Single edits to a minibinder against a carboxymuconolactone decarboxylase-like protein

The target was a carboxymuconolactone decarboxylase-like domain-containing protein. Its site was a surface formed by several helices and their adjoining loops, faced by the first and third helices of an 86-residue minibinder. Every structure and outcome here reflects a computed view of the interface, and none was measured at the bench.

Target sequence: MPGQAAVSTAAGQKTVKRKVNSLGYPLLMPTTQPRLSFLAVPTEDNAHEGVKKLWSKAEANMGFVPNVFRAQALNGEQFLAWWNYFNLLVNKEGGLSNAERELLAVVVSGLNRCVYCAVSHGAALREFSGDAVKADAVAVNWRQAELSEREQAMCAYAEKLTLRPAEMTEADLAPLRAAGLSDEAILEAVQVIAMFNMTNRVSSALGFVPNPEYHIQSR

Starting binder sequence: GRLNFPQRQRVVQLIRDLVRAAAAGDTAAIQRLLGQLREALKPASPEELDGFENRFKKRAGNEPEADQPRIREAGKEFLKVLEEAQ

Backbone model:
């Protein structure tokens, strides 16, 4: 049962006996879905039509619907606008490879200790880099990951911009240029870092729970 | 989609291995992996096939420039597998 909790709230969550799914993992509910957000979450019956279309596409492409697509669906129009920007920034071709964009996502998410984003984008980084050892290390402490000089420059920039945005100066661009990033790639990197700082804050503030599938993807 | 999660994971793992084999110039591994992909993709829907093409491109884009000609050749063969599955 996909759980019927039409609206999931902290007050509405019930303690359940554990069952296991077909993969052997415990289920956390009796007759209600596990909470995936501190806020109300729309159901199939009352979600925005454009959001439901995105859910169907995600199911077809990934084999599940990312919980963030449900958790942010309370304002469907706002979520779809954000998804359009996210998709252009992270998924389209540009001056950075997809693995490099996910590297930035994971570094930022580790620095901000965002569980949802570190887990979900850790899976993407494992897939697009082909290197689960590196991806796991970056999520915890990028300084302990085996990174190229280019990757190290990108992670160092992401760290400063995340932790000390008020201290950024033009001089901070020099290591990125030395590593071969064009102005277009630098703009992409800056926007990826900034966008993940935004999504890290949303996810942590609202208690988004990553889908179990992300933990085992591309290992 | 028509693939379940373990079947999708297998396809994604085969894509990773194909990119590695192509980068290494391992023609025997490339042919074996293309055969395995052909079988694994039989139940896939058209939307799933488009998605796997994009996943190949994203994974391939992380490889060094020196390896890209071999990866592009393997990518052409993978595209034929995707077209056959349609």
């Amino acid at each position: 049962m996909p759980g019927q909790a039409a609206v999931s709230t902290a007050a509405g969550q019930k303690t359940v006996k554990r069952k296991v799914n077909s993969l052997g993992y415990p289920l956390l509910m009796p007759t209600t879905q596990p909470r995936l957000s501190f806020l109300a979450v729309p159901t199939e019956d009352n979600a925005h039509e454009g959001v439901k279309k995105l859910w169907s596409k995600a199911e077809a492409n990934m084999g599940f619907v990312p919980n963030v697509f449900r958790a942010q669906a309370l304002n469907g129009e706002q979520f779809l606008a954000w998804w359009n920007y996210f998709n252009l920034l992270v998924n389209k071709e540009g001056g950075l490879s997809n693995a490099e964009r996910e590297l930035l996502a994971v570094v930022v998410s580790g620095l901000n200790r965002c569980v949802y984003c570190a887990v979900s984008h850790g899976a993407a980084l494992r897939e697009f880099s082909g290197d689960a050892v590196k991806a796991d290390a970056v999520a915890v402490n990028w300084r302990q990951a085996e990174l190229s000089e280019r990757e190290q420059a990108m992670c160092a920039y992401a760290e400063k911009l995340t932790l000390r945005p008020a201290e950024m100066t033009e001089a901070d661009l020099a290591p990125l240029r030395a590593a071969g990033l064009s102005d277009e790639a630098i703009l992409e990197a800056v926007q990826v870092i900034a966008m993940f700082n935004m999504t890290n804050r949303v996810s942590s503030a609202l208690g988004f729970v990553p889908n179990p599938e992300y933990h085992i993807q591309s290992r | 989609g028509r693939l379940n999660f373990p079947q999708r994971q297998r396809v994604v793992q085969l894509i990773r291995d194909l990119v590695r084999a192509a980068a290494a110039g391992d023609t025997a591994a490339i042919q074996r992996l293309l055969g395995q992909l052909r079988e694994a993709l039989k139940p896939a829907s058209p939307e799933e096939l488009d998605g796997f093409e994009n996943r190949f491109k994203k994974r391939a884009g992380n490889e060094p420039e020196a390896d890209q000609p071999r990866i592009r050749e393997a990518g052409k063969e993978f595209l034929k597998v995707l077209e056959e599955a349609q």

At the start, binder helix 1 lay across target residues Ala60 to Gly63, Glu127, Gly130 and the stretch around Gln217. Helix 3 met target Asn91, Asn98, Ala99 and Glu127 to Gly130. Each mutant was made from, and compared with, the parent sequence, meaning the best design up to that point.

The first mutant, N62S, was expected to enhance affinity. Binder Asn62, on helix 3, had rested against target Ala99, whereas serine formed a hydrogen bond to the backbone of target Phe128. The short hydroxyl side chain may have suited the distance to that backbone better. This mutant became the parent sequence.

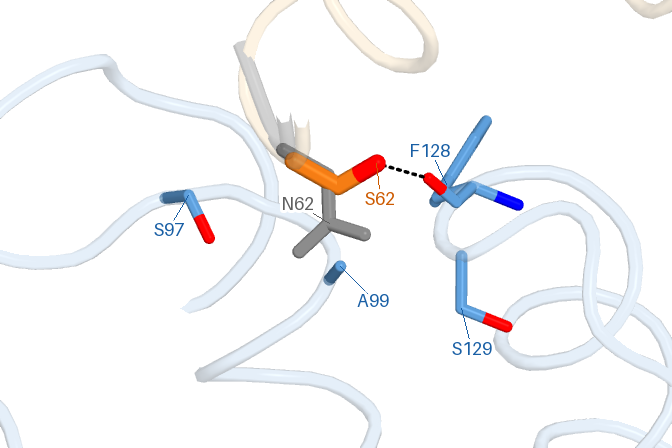
N62S, with the old side chain in gray, the new one in orange, and target Ser97, Ala99, Phe128 and Ser129 in blue. Only one of the repeated predictions is pictured each time, with dashes for its possible hydrogen bonds; the text goes by what most predictions agree on, which may be fewer bonds.

R8L, on helix 1, was expected to reduce affinity greatly and was dropped. The arginine had hydrogen-bonded to the backbone of target Ala60 and lain against target Met62 and Gly63. Leucine kept only Met62, while binder Glu48 came to touch target Ala60. These changes alone did not explain so large a setback.

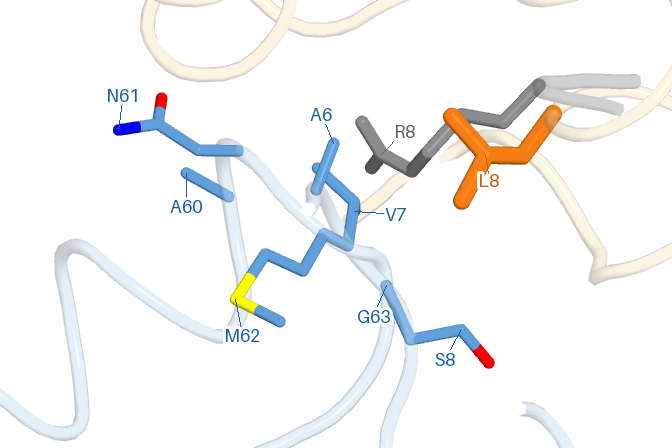
R8L beside target Ala60, Asn61, Met62 and Gly63.

With G25D, predicted affinity stayed about the same. Neither glycine nor aspartate at this binder loop position made lasting contact with the target, and the parent sequence kept glycine.

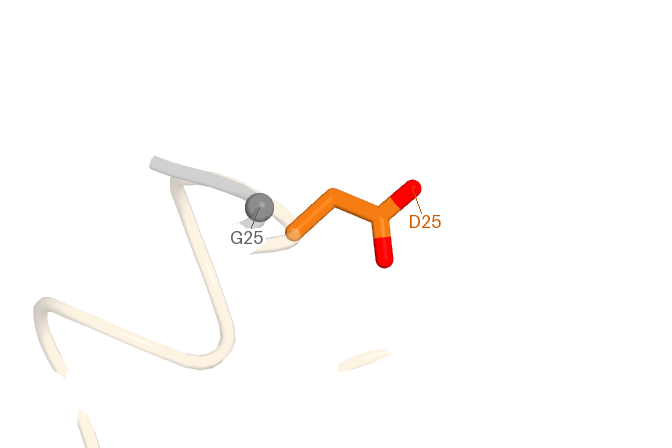
G25D, with no target residue near enough to be drawn.

The Q9S edit was expected to reduce affinity. Binder Gln9, on helix 1, had leaned on target Gln217, but serine found no stable partner, probably because it was too short to span the gap. Glutamine was retained.

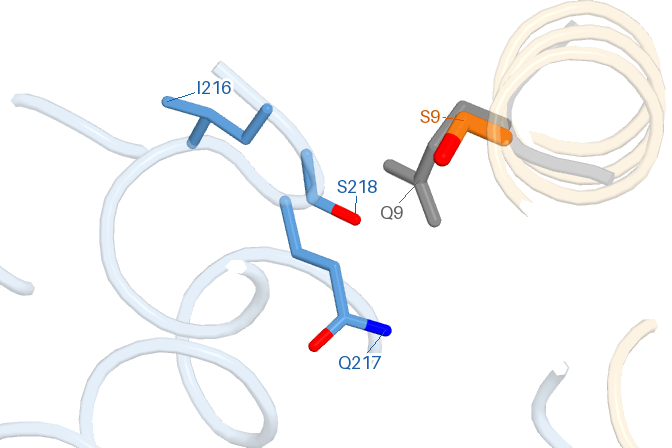
Q9S near target Ile216, Gln217 and Ser218.

A reduction in affinity was also expected for R8Y. Tyrosine hydrogen-bonded to the backbone of target Asn61 instead of Ala60, and it lay against target Asn61 and Met62 but not Gly63. The bulky ring may have fitted this helix end less well despite its hydrogen bond. The edit was not kept.

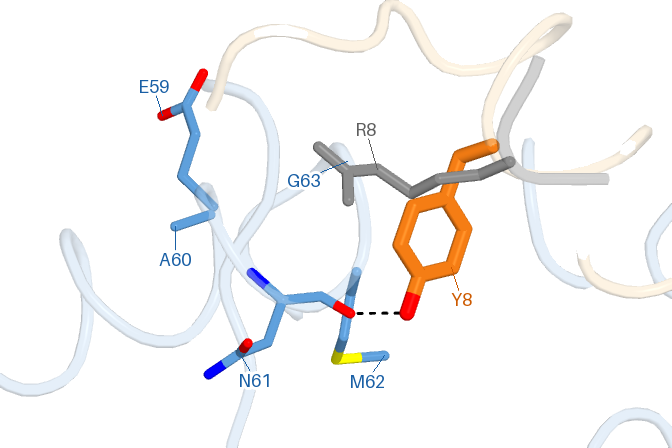
R8Y with target residues Glu59 through Gly63.

P6S was expected to leave affinity essentially unchanged. Although on binder helix 1, this position held no steady target contact as either proline or serine, so the parent sequence stood.

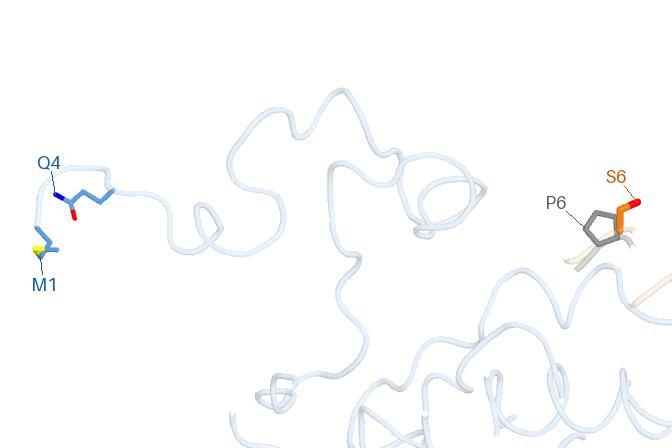
P6S with target Met1 and Gln4.

For K58V, on helix 3, the expectation was a large reduction in affinity. Binder Lys58 had lain along target Asn98 and Phe128. The valine mutant could not be placed reliably on the target, so its contacts could not be read. A short, branched side chain plausibly lacked the reach of lysine and also suited the helix less. Lysine stayed.

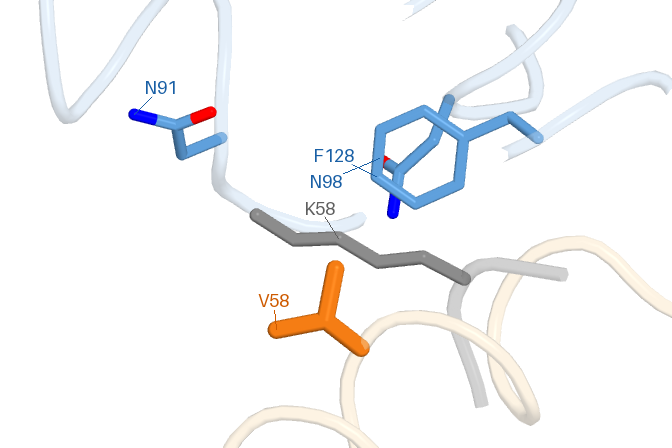
K58V facing target Asn91, Asn98 and Phe128.

K58R was expected to reduce affinity and was set aside. Arginine kept both of lysine's contacts, added one with target Asn91, and hydrogen-bonded to target Asn91 and Asn98. Binder Arg55 also gained a bond to the backbone of target Asn61. However, binder Arg59 lost touch with target Ser129 and Gly130, so the larger side chain may have made its gains at a neighbor's expense.

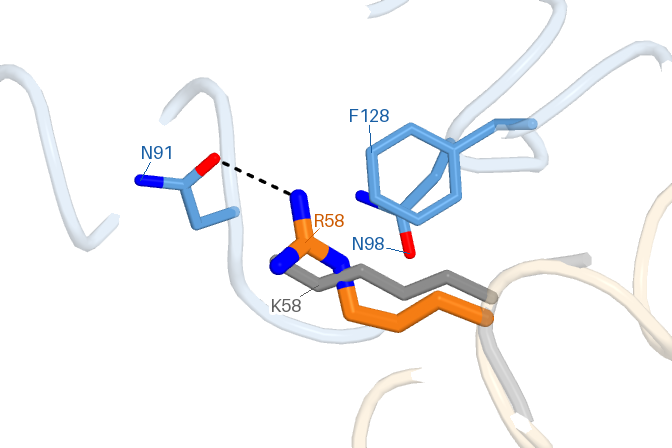
K58R among target Asn91, Asn98 and Phe128.

The helix 3 mutant E47F was expected to reduce affinity as well. Binder Glu47 had touched target Ala60, and phenylalanine touched both Ala60 and Asn61, while binder Arg8 lost contact with target Gly63. A large nonpolar ring may have been a poor match for this partly polar patch. The parent sequence kept glutamate.

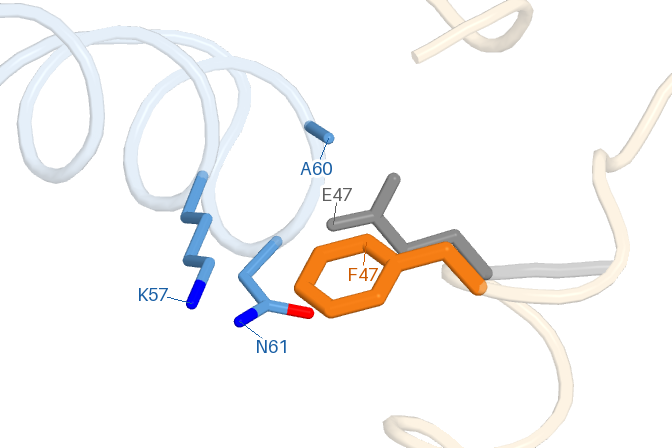
E47F beside target Lys57, Ala60 and Asn61.

Little change in affinity was expected from R20N. Binder Arg20, on helix 1, had hydrogen-bonded to the backbone of target Gly130, and asparagine made no lasting contact. That bond therefore seemed to contribute little. The edit was not carried forward.

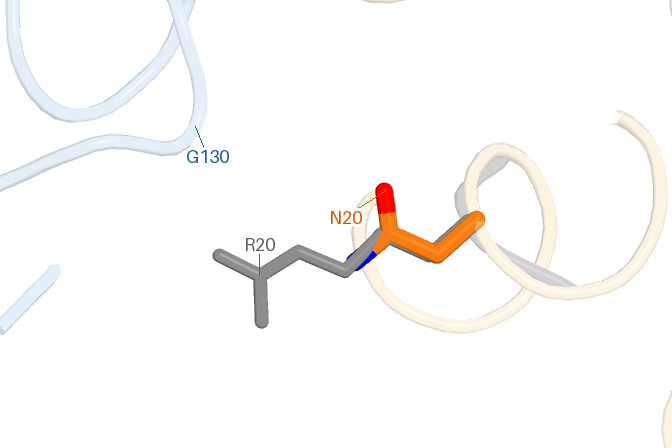
R20N near target Gly130.

R59N was expected to reduce affinity sharply. From helix 3, binder Arg59 had stretched across target Phe128, Ser129 and Gly130. Asparagine kept only Phe128 of these and hydrogen-bonded to target Glu127, while binder Ser62 gained a bond to the backbone of target Ala99. The new bonds apparently could not replace the long side chain's coverage, and arginine remained.

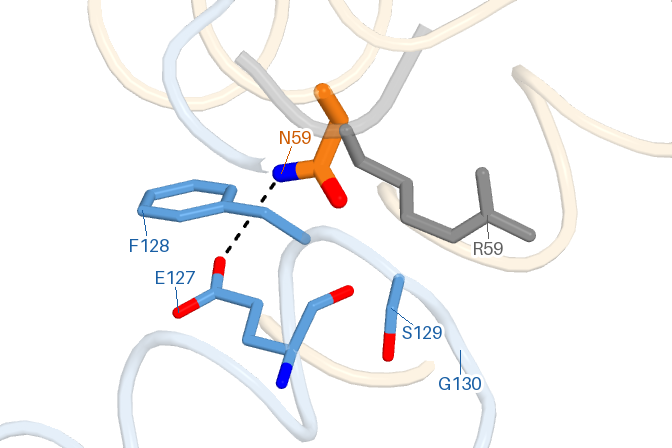
R59N against target Glu127, Phe128, Ser129 and Gly130.

The R8I edit was expected to enhance affinity. Isoleucine touched only target Met62, giving up arginine's bond to target Ala60 and its contact with Gly63. Elsewhere, binder Arg55 gained a hydrogen bond to the backbone of target Asn61, and binder Arg16 left target Gly130. Leucine had made the same Met62 contact with the opposite outcome, so hydrophobicity alone was no explanation. Isoleucine's branching near the backbone may have fitted better and let Arg55 settle. R8I joined N62S in the parent sequence.

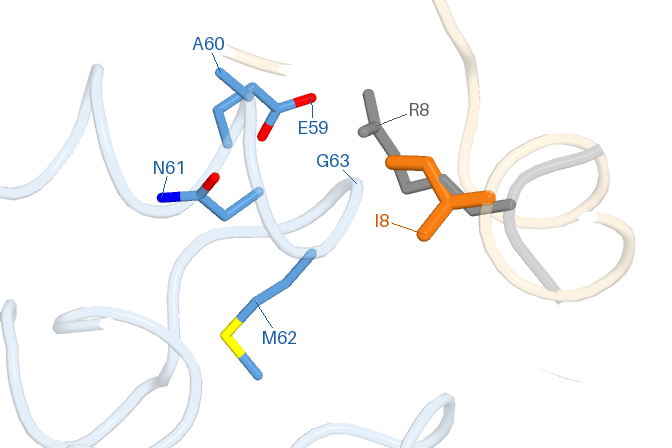
R8I with target residues Glu59 through Gly63.

With E48Q, on helix 3, affinity was expected to be enhanced further. Binder Glu48 had rested on target Ala60, and glutamine kept that contact while adding a hydrogen bond to the same residue's backbone. An amide can donate a hydrogen to a backbone carbonyl and a charged carboxylate cannot, which probably explained the gain. The edit entered the parent sequence.

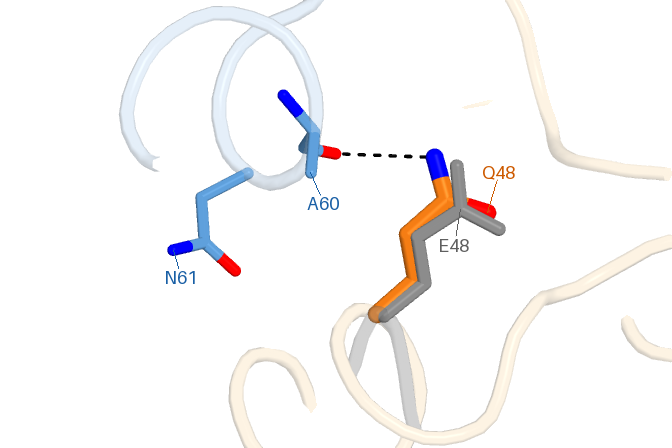
E48Q next to target Ala60 and Asn61.

L3M made no appreciable difference to expected affinity. In the loop near the binder's amino terminus, neither leucine nor methionine engaged the target steadily, and leucine was left in place.

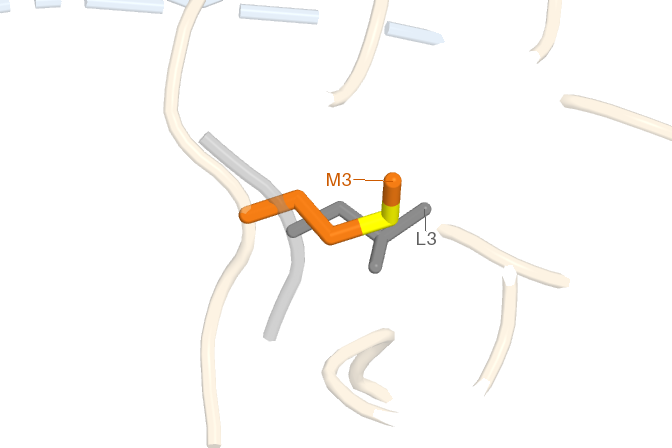
L3M, with no target residue close enough to appear.

R55L, on helix 3, was expected to reduce affinity greatly and was discarded. Binder Arg55 had formed a salt bridge with target Glu127 alongside its bond to the backbone of target Asn61. Leucine could form neither and merely lay against target Glu127 and Phe128. Binder Val12 also lost contact with target Glu127, and binder Lys58 lost the hydrogen bond to target Asn91 that it held in this parent sequence. The arginine appeared to tie two parts of the site together.

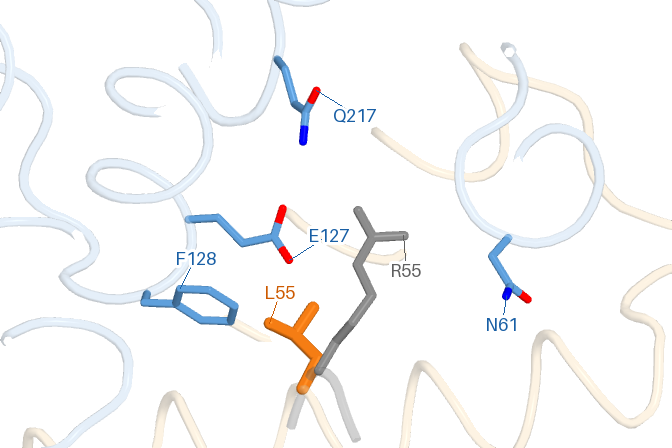
R55L amid target Asn61, Glu127, Phe128 and Gln217.

A large reduction in affinity was likewise expected for R55E. Both of arginine's polar interactions vanished, and glutamate put a negative charge close to target Glu127. Binder Lys58 again lost its bond to target Asn91, and binder Arg59 came away from target Phe128 and Ser129. Repulsion probably contributed, though the leucine mutant suggested that losing arginine was costly enough by itself. The parent sequence was unchanged.

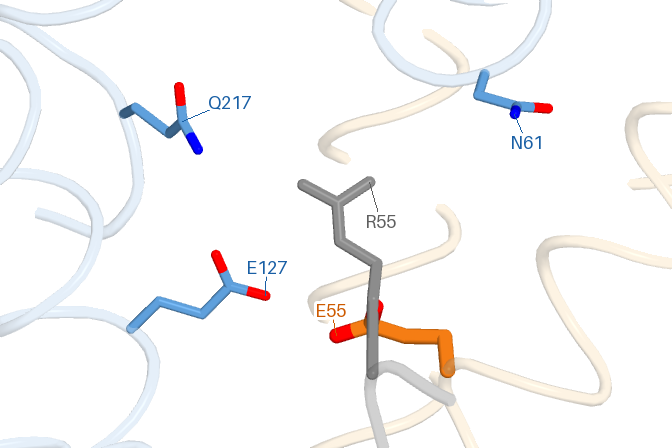
R55E with target Asn61, Glu127 and Gln217.

G61R was expected to leave affinity about where it was. Binder Gly61, on helix 3, had only grazed target Ser97. Arginine lay against that serine and hydrogen-bonded to the backbones of target Gly94 and Gly95, but it approached the positive charge of target Arg101, and binder Lys58 lost its bond to target Asn91. Gains and losses may have cancelled, and the edit was not adopted.

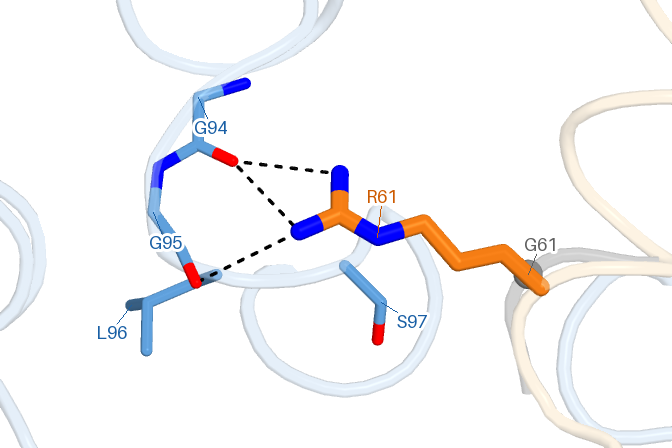
G61R beside target Gly94, Gly95, Leu96 and Ser97.

The best design overall carried N62S, R8I and E48Q. Together these edits were expected to enhance affinity greatly over the start, and the interface was predicted with confidence.

Final binder sequence: GRLNFPQIQRVVQLIRDLVRAAAAGDTAAIQRLLGQLREALKPASPEQLDGFENRFKKRAGSEPEADQPRIREAGKEFLKVLEEAQ

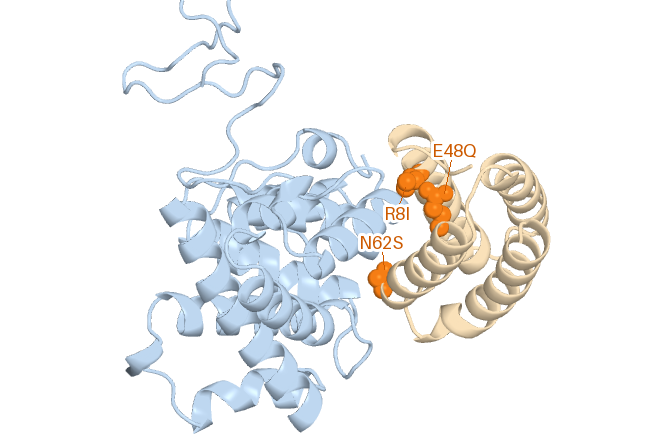
The final complex, with the target in pale blue, the binder in pale orange, and the side chains changed by R8I, E48Q and N62S as orange spheres.

For this target, the predictions favored long, positively charged side chains on binder helix 3: Arg55 linking target Glu127 to the Asn61 backbone, Lys58 reaching target Asn91, Asn98 and Phe128, and Arg59 covering target Phe128 to Gly130. On either side they favored neutral partners for the target backbone, with binder Gln48 bonding to target Ala60 and binder Ser62 to target Phe128. On helix 1 they preferred isoleucine specifically at position 8, against target Met62, and the reach of binder Gln9 toward target Gln217.

The predictions argued against shortening binder positions 9, 58 or 59, placing leucine or an acid at 55, and using arginine at 58, leucine or tyrosine at 8, or phenylalanine at 47. The edits tried at binder positions 3, 6, 20, 25 and 61 mattered little. Extra hydrogen bonds did not by themselves raise predicted affinity, particularly when the contacts of the basic residues on helix 3 were lost in exchange.